Biochemist: The target is the 2Fe-2S ferredoxin-type domain of the small FeS subunit of Eubacterium barkeri nicotinate dehydrogenase: ITINLNLNGEARSIVTEPNKRLLDLLREDFGLTSVKEGCSEGECGACTVIFNGDPVTTCCMLAGQADESTIITLEGV

The starting binder is an antibody Fv, numbered sequentially along each chain: VH: QVQLVQSGAEVKKPGASVKVSCKASGYTFTSYLLHWVRQAPGQGLEWMGYIKPSSGNTKYAQNFQDRVTMTRDTSISTAYMELSRLRSDDTAVYYCARDIDPFIRGQFGYWGQGTTVTVSS VL: DIVMSQSPSSLSASVGDRVTITCKSSQSNILQEMASQLLAWYQQKPGKSPKLLIYWISNRASGVPDRFSGSGSGTDFTLTISSLQPEDFATYYCQQAYRTVTFGQGTKLEIK

In silico complex, binder last:
Amino acid sequence: ITINLNLNGEARSIVTEPNKRLLDLLREDFGLTSVKEGCSEGECGACTVIFNGDPVTTCCMLAGQADESTIITLEGV
Amino acid sequence: QVQLVQSGAEVKKPGASVKVSCKASGYTFTSYLLHWVRQAPGQGLEWMGYIKPSSGNTKYAQNFQDRVTMTRDTSISTAYMELSRLRSDDTAVYYCARDIDPFIRGQFGYWGQGTTVTVSS
Amino acid sequence: DIVMSQSPSSLSASVGDRVTITCKSSQSNILQEMASQLLAWYQQKPGKSPKLLIYWISNRASGVPDRFSGSGSGTDFTLTISSLQPEDFATYYCQQAYRTVTFGQGTKLEIK
């Protein structure tokens, strides 16, 4: 599937697998290693980013949910 | 050219409802959120919420959660904001606004002309 | 909700002056600081709709003259007009988008 997003202020496009976690997309495909897996259950905050202005836990989301979105990580500060 | 054209001015009594429309043109209606922002006379801007036209999903500011309903009709590229149980302090200009970019949310690049709603007894 | 405080509330300046308007957020943690990248500035003239000037702290919207610039980080943000023109008489608002959208109270700019 094709995902189009604004990532840290830049327009980005990527083709990815439907079952990829958003955490893994950000770390592996975009190299944004500030996003880290802590507990894999959304409790520890290590995988939290700003998604369309809201804090979300990327370890509990799929990459396809990032389509048509704005994502800000620590690298974007 | 992106245009957001709103319905005309309204005069209402306390306790009534008002429904303001916002007709979009010049872009793919379902690709951008539409927001509603109001401005009381002599006051600043107050965000009311948004609708995602593709799904109909909404998010409302807490102050309006129990009184506002935002809807859309994708066949005519039109969004609606209905505010119920009107009070005199709901007197304001109501704007619809679109994000500047489909992937940059919360940065309002285009605005309707505004709809004046006057609530008086 | 984040409170956005603008300073000054009003000011008068002459054509050609450099004008700076500041905006401070009430944010208190790293997630709010990350979200502060979604900081925008608007111009509103009497009787007109707001107009987006700056988004993402420093990006000028299309058609906005280059005398307008935005900057800032953390909790402190500024809008600068490098050489004030007569048509810049207006009220200016900053705006943040963490969870909800809130605007600063506005800065009214009068030109002498």

Where does it sit?

Structural biologist: Light-chain CDR1 and CDR3 cover a hydrophobic target patch of Ile50, Pro55, Ile72, Leu74 and Val77. Heavy-chain CDR3 meets a more polar surface around target Asn6, Asn52, Glu68 and Thr70, while heavy-chain Lys59 forms a salt bridge with target Asp54. All structures and binding changes here are computed, not measured.

Biochemist: Light-chain Tyr98, in CDR3, rests against target Ile50 and Pro55. Could Y98H boost affinity?

Structural biologist: No, predicted binding stays level, so the start remains our baseline. Histidine trades that packing for a hydrogen bond to the target's Gly53 backbone, perhaps an even exchange.

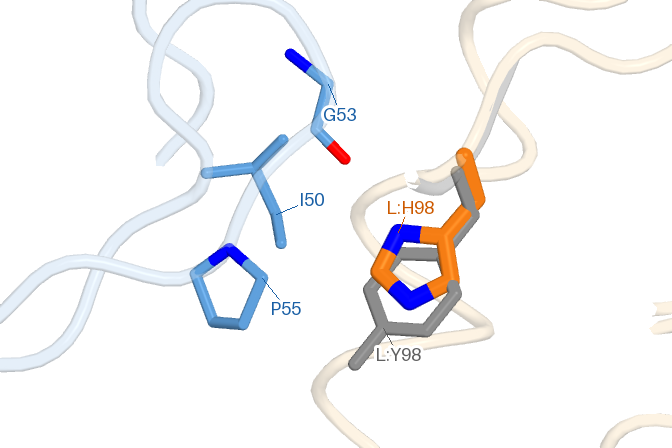
Light-chain Y98H, with the old side chain gray, the new one orange, and target Ile50, Gly53 and Pro55 blue. These views use one predicted model apiece and draw its polar contacts as dashes; the description keeps to bonds found in a majority of the models.

Biochemist: Light-chain Met34, in CDR1, nestles among target Val49, Ile50, Ile72, Thr73, Leu74 and Val77. If I introduce M34Y, does binding go down?

Structural biologist: Yes, it is predicted to drop. Tyrosine keeps those partners except Val49, and light-chain Ile30 loses target Leu74. A rigid ring probably fits less well than flexible methionine.

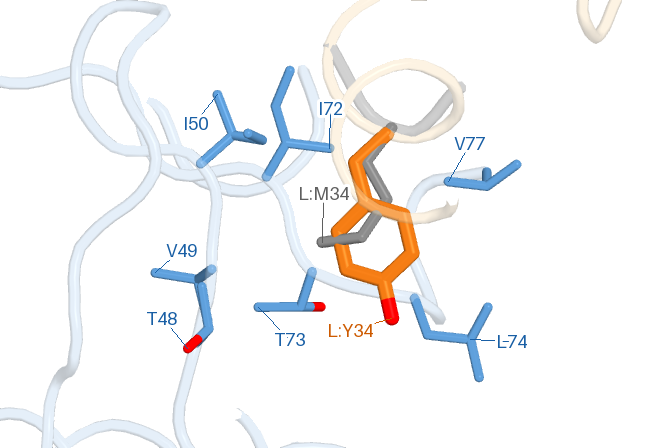
Light-chain M34Y with target Val49, Ile50, Ile72 and Leu74.

Biochemist: Heavy-chain Phe103, in CDR3, touches target Asn4, Leu5 and Glu68 and makes a backbone hydrogen bond to Thr70. Does F103T push affinity up or down?

Structural biologist: Neither, the predictions suggest, so phenylalanine stays. Threonine keeps the backbone bond and exchanges target Asn4 for Asn6. The ring seems dispensable.

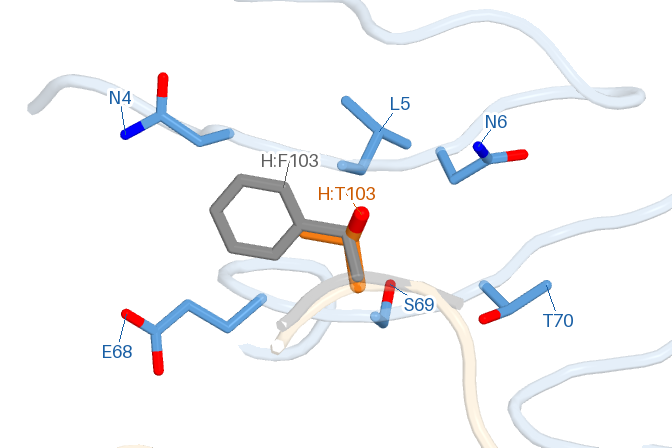
Heavy-chain F103T with target Asn4, Asn6, Glu68 and Thr70.

Biochemist: Heavy-chain Arg105, in CDR3, touches target Asn52. Light-chain Asn59, in CDR2, has no stable contact, and light-chain Tyr98 meets target Ile50 and Pro55. Does heavy-chain R105Y with light-chain N59S and Y98F make the binder stick better?

Structural biologist: Yes, modelled binding improves, and this becomes the baseline. Heavy-chain Tyr105 lies against target Asn52 and Gly53 and adds a backbone hydrogen bond to Thr70. Light-chain Phe98 keeps the same partners, and light-chain Ser59 has none. The new tyrosine is a plausible cause, but no swap is isolated.

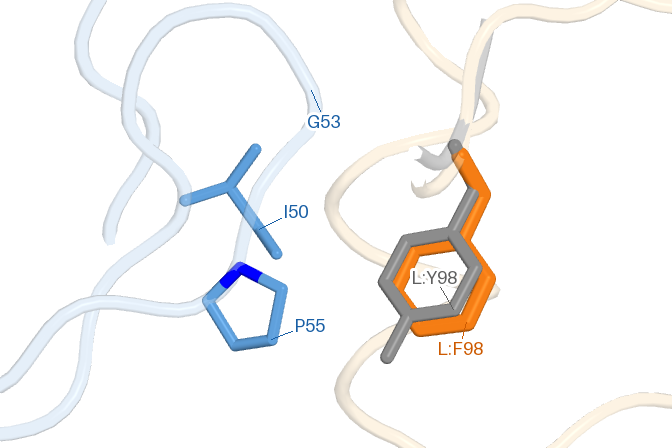
Light-chain Y98F with target Ile50, Gly53 and Pro55.

Biochemist: Light-chain Leu31 touches target Thr48, Ile50 and Pro55. Light-chain Arg99 also touches that proline and bonds backbone to backbone with target Gly53. Does the L31W and R99T variant lose or gain affinity?

Structural biologist: Neither is predicted, so the baseline stands. Tryptophan gives up target Ile50, and threonine gives up target Pro55 but keeps the backbone bond. A new hydrogen bond from light-chain Gln37 to the target's Gly76 backbone may compensate.

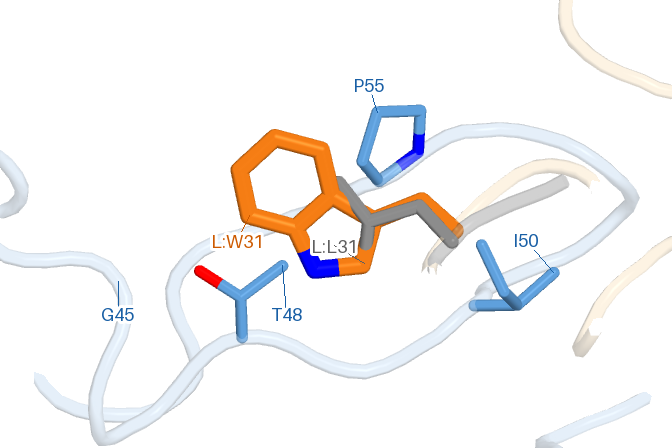
Light-chain L31W with target Thr48, Ile50 and Pro55.

Biochemist: Take that same arginine, against target Gly53 and Pro55. What is the impact of light-chain R99H alone?

Structural biologist: Computed binding strength decreases. Histidine preserves both contacts, although heavy-chain Ile104 loses its packing against target Asn6. The local contacts don't explain the decline.

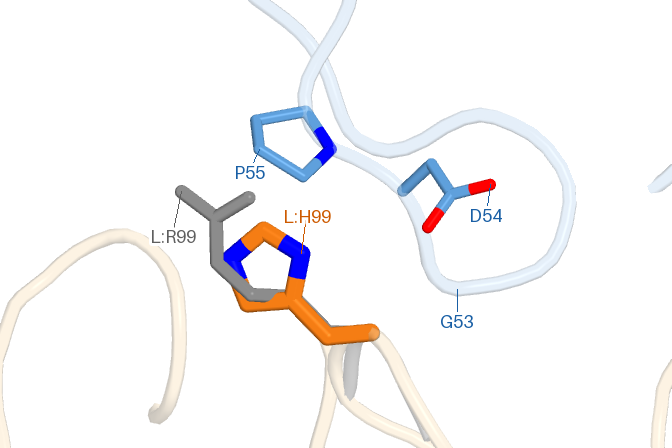
Light-chain R99H with target Gly53, Asp54 and Pro55.

Biochemist: Light-chain Met34 covers the hydrophobic patch, its neighbour Ala35 touches target Ile50, and light-chain Trp56, in CDR2, spans target Asn6, Asn8, Gly9, Thr70 and Ile72. Could M34I, A35Y and W56Q together boost binding?

Structural biologist: No, predicted binding falls sharply, and there is no reliable model of the complex to inspect. Branching at 34, crowding at 35 or losing the broad tryptophan ring could each contribute.

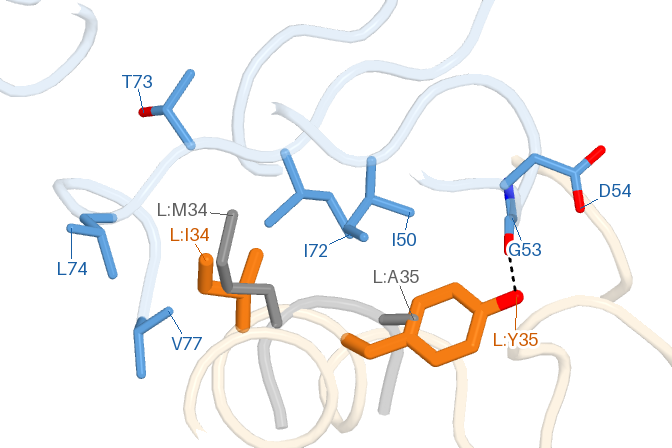
Light-chain M34I and A35Y with target Ile50, Ile72 and Leu74.

Biochemist: Heavy-chain Ile100, in CDR3, makes no lasting target contact. If I introduce I100P, does binding go down?

Structural biologist: No, it is predicted to rise, and proline joins the baseline. It makes no lasting contact either, but heavy-chain Phe103 trades packing against target Asn4, Leu5 and Asn6 for contact with Ser69 and a backbone hydrogen bond to Asn6. Proline restricts the backbone, so it may favor a useful loop shape.

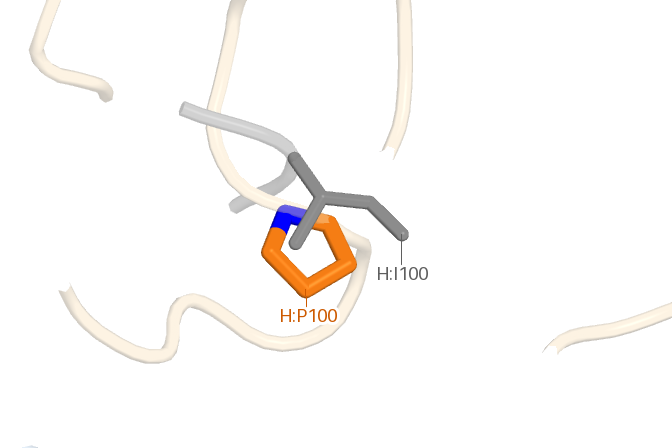
Heavy-chain I100P, with no target residue close enough to draw.

Biochemist: Heavy-chain Ile104 grazes target Asn6 and Thr70, while light-chain Met34 sits on the hydrophobic patch. Do heavy-chain I104H and light-chain M34V push affinity up or down?

Structural biologist: Far down, in the predictions. Histidine hydrogen-bonds to target Asn6, but valine misses target Leu74. Light-chain Leu31 and Phe98 also lose target Ile50 and Pro55, respectively. I suspect poorer coverage of the patch, though histidine may share the blame.

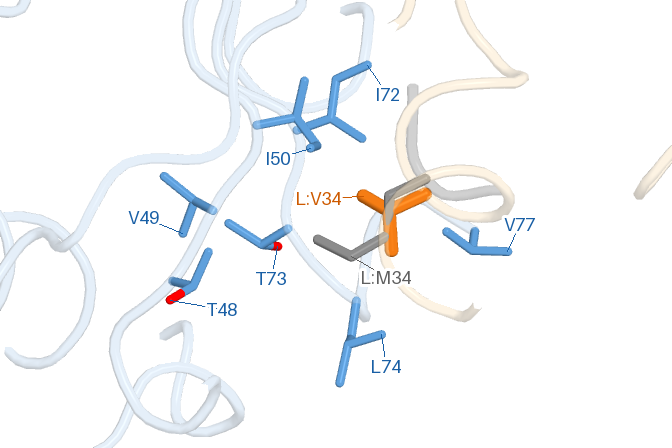
Light-chain M34V with target Ile50, Ile72, Leu74 and Val77.

Biochemist: Light-chain Ile57, in CDR2, has no regular target partner, and light-chain Phe98 meets target Ile50 and Pro55. Does I57L with F98Y lose or gain affinity?

Structural biologist: Neither, as modelled, so the baseline holds. Leucine stays off the target, and tyrosine only brushes target Ile50, Gly53 and Pro55. A new salt bridge between heavy-chain Lys52 and target Glu68 may offset the looser packing.

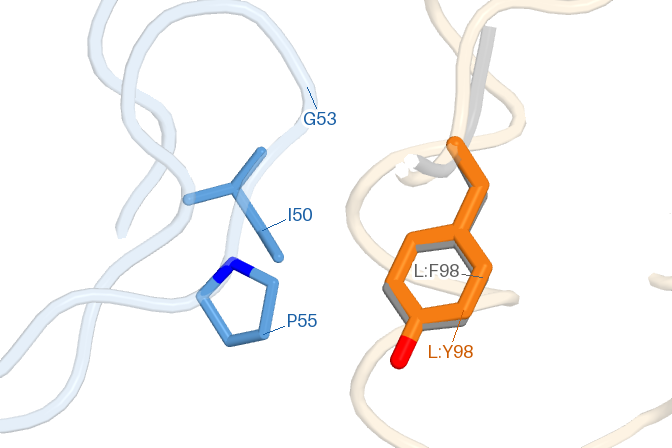
Light-chain F98Y with target Ile50, Gly53 and Pro55.

Biochemist: Heavy-chain Tyr105 engages target Asn52, Gly53 and Thr70, whereas heavy-chain Leu34, in CDR1, and light-chain Ile57 lack stable contacts. What is the impact of heavy-chain L34I and Y105S with light-chain I57L?

Structural biologist: Predicted binding strength decreases. Serine merely grazes target Thr70, and the other two new residues make no stable contact. Losing the ring's packing and the backbone bond is the likeliest cause.

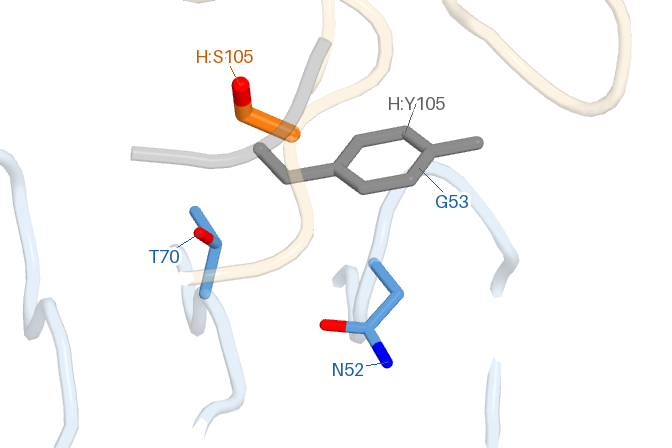
Heavy-chain Y105S with target Asn52, Gly53 and Thr70.

Biochemist: Consider that tyrosine again, along with light-chain Ile30, which touches target Leu74. Could heavy-chain Y105L with light-chain I30L boost affinity?

Structural biologist: No, binding is expected to weaken greatly. Heavy-chain Leu105 keeps target Asn52 and Thr70 but loses Gly53, while light-chain Leu30 keeps its partner. Heavy-chain Phe103 also loses its backbone bond to target Asn6. The missing ring may matter, but these changes hardly explain so large a fall.

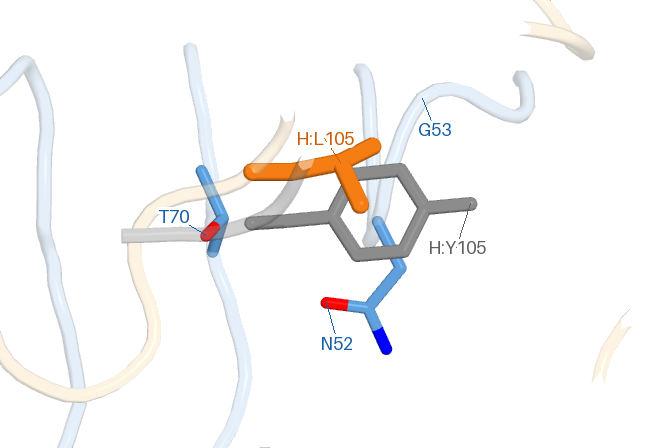
Heavy-chain Y105L with target Asn52, Gly53 and Thr70.

Biochemist: Take those same two positions, plus light-chain Phe98 on target Ile50 and Pro55. Does heavy-chain Y105S with light-chain I30P and F98Y make the binder stick better?

Structural biologist: No, modelled binding worsens. Serine again just skims target Thr70, proline lets go of target Leu74, and light-chain Tyr98 keeps both partners. Each of these variants that removes heavy-chain Tyr105 fares worse, suggesting its ring matters, although other swaps accompany it every time.

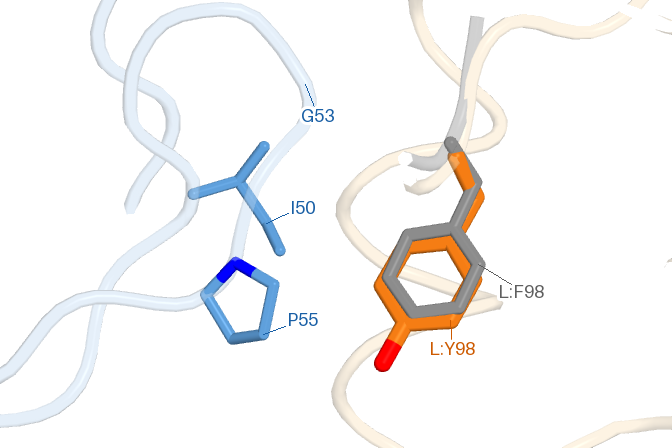
Light-chain F98Y with target Ile50, Gly53 and Pro55.

Biochemist: Heavy-chain Ile104 only brushes target Asn6 and Thr70, and light-chain Ile57 stays off the target. Does heavy-chain I104L with light-chain I57L lose or gain affinity?

Structural biologist: It gains slightly in the predictions and becomes the baseline. Heavy-chain Leu104 settles against target Asn6, while light-chain Leu57 finds no partner. Heavy-chain Tyr50 and Lys52 gain hydrogen bonds to target Asn52 and Ser69, respectively, and the backbone bond to target Asn6 passes from heavy-chain Phe103 to Pro102. Leucine's shape may seat the loop better.

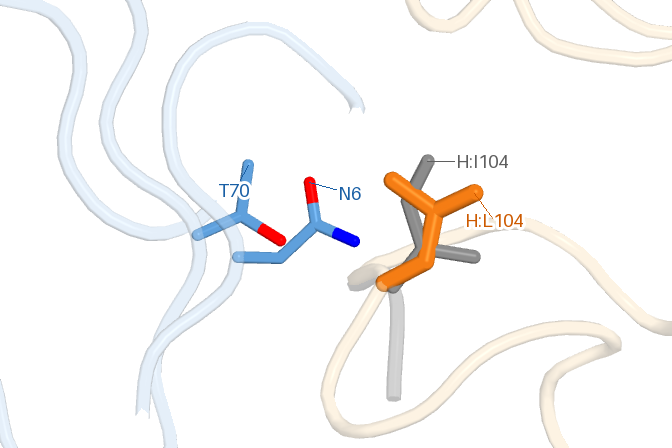
Heavy-chain I104L with target Asn6 and Thr70.

Biochemist: Heavy-chain Leu104 now rests on target Asn6, and heavy-chain Phe108, also in CDR3, has no stable contact. What is the impact of L104I with F108L?

Structural biologist: Computed binding strength decreases slightly. Isoleucine returns to grazing the target, heavy-chain Leu108 stays clear of it, and heavy-chain Tyr50 and Lys52 lose hydrogen bonds to target Asn52 and Asp67. That fits a mild preference for leucine at 104, though F108L could contribute.

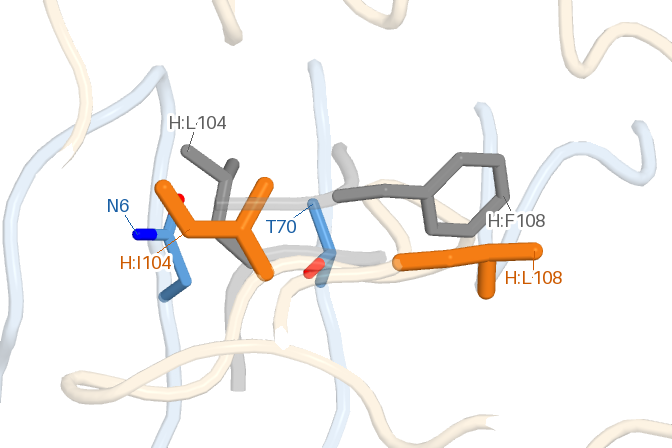
Heavy-chain L104I and F108L with target Asn6 and Thr70.

Biochemist: Which design comes out best overall?

Structural biologist: The one carrying heavy-chain I100P, I104L and R105Y with light-chain I57L, N59S and Y98F: VH: QVQLVQSGAEVKKPGASVKVSCKASGYTFTSYLLHWVRQAPGQGLEWMGYIKPSSGNTKYAQNFQDRVTMTRDTSISTAYMELSRLRSDDTAVYYCARDPDPFLYGQFGYWGQGTTVTVSS VL: DIVMSQSPSSLSASVGDRVTITCKSSQSNILQEMASQLLAWYQQKPGKSPKLLIYWLSSRASGVPDRFSGSGSGTDFTLTISSLQPEDFATYYCQQAFRTVTFGQGTKLEIK

It is predicted to bind far better than the start, with moderate confidence in the modelled interface.

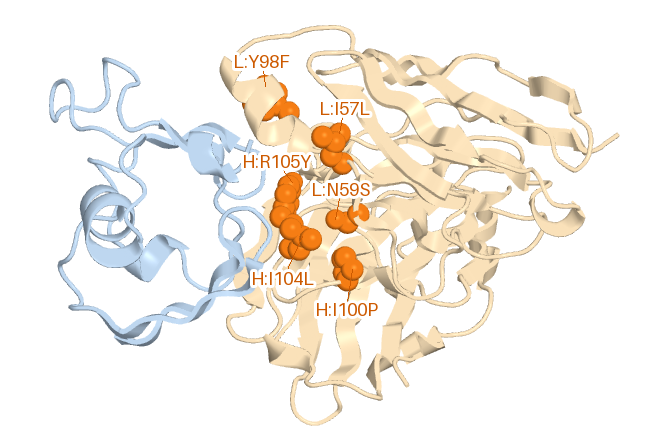
The final complex, with the target pale blue, the binder pale orange and side chains that differ from the start as orange spheres.

Biochemist: So what does this target want from a binder?

Structural biologist: Over the target's hydrophobic patch, the predictions favor a long, flexible methionine at light-chain 34, accompanied by light-chain Leu31, Ala35 and Trp56. Light-chain 98 tolerates phenylalanine, tyrosine or histidine. Along the polar surface, they favor a heavy-chain CDR3 with proline at 100, tentatively leucine at 104, and tyrosine at 105 against target Asn52 and Gly53. That loop makes backbone hydrogen bonds to target Asn6 and Thr70, and its ring at 103 seems optional. Heavy-chain CDR2 adds polar contacts, including the salt bridge to target Asp54.

The predictions argue against tyrosine at light-chain 34 and histidine at light-chain 99. On the weaker evidence of combined swaps, they also discourage short, branched residues at light-chain 34, enlarging light-chain Ala35 while replacing light-chain Trp56, and giving up the ring at heavy-chain 105.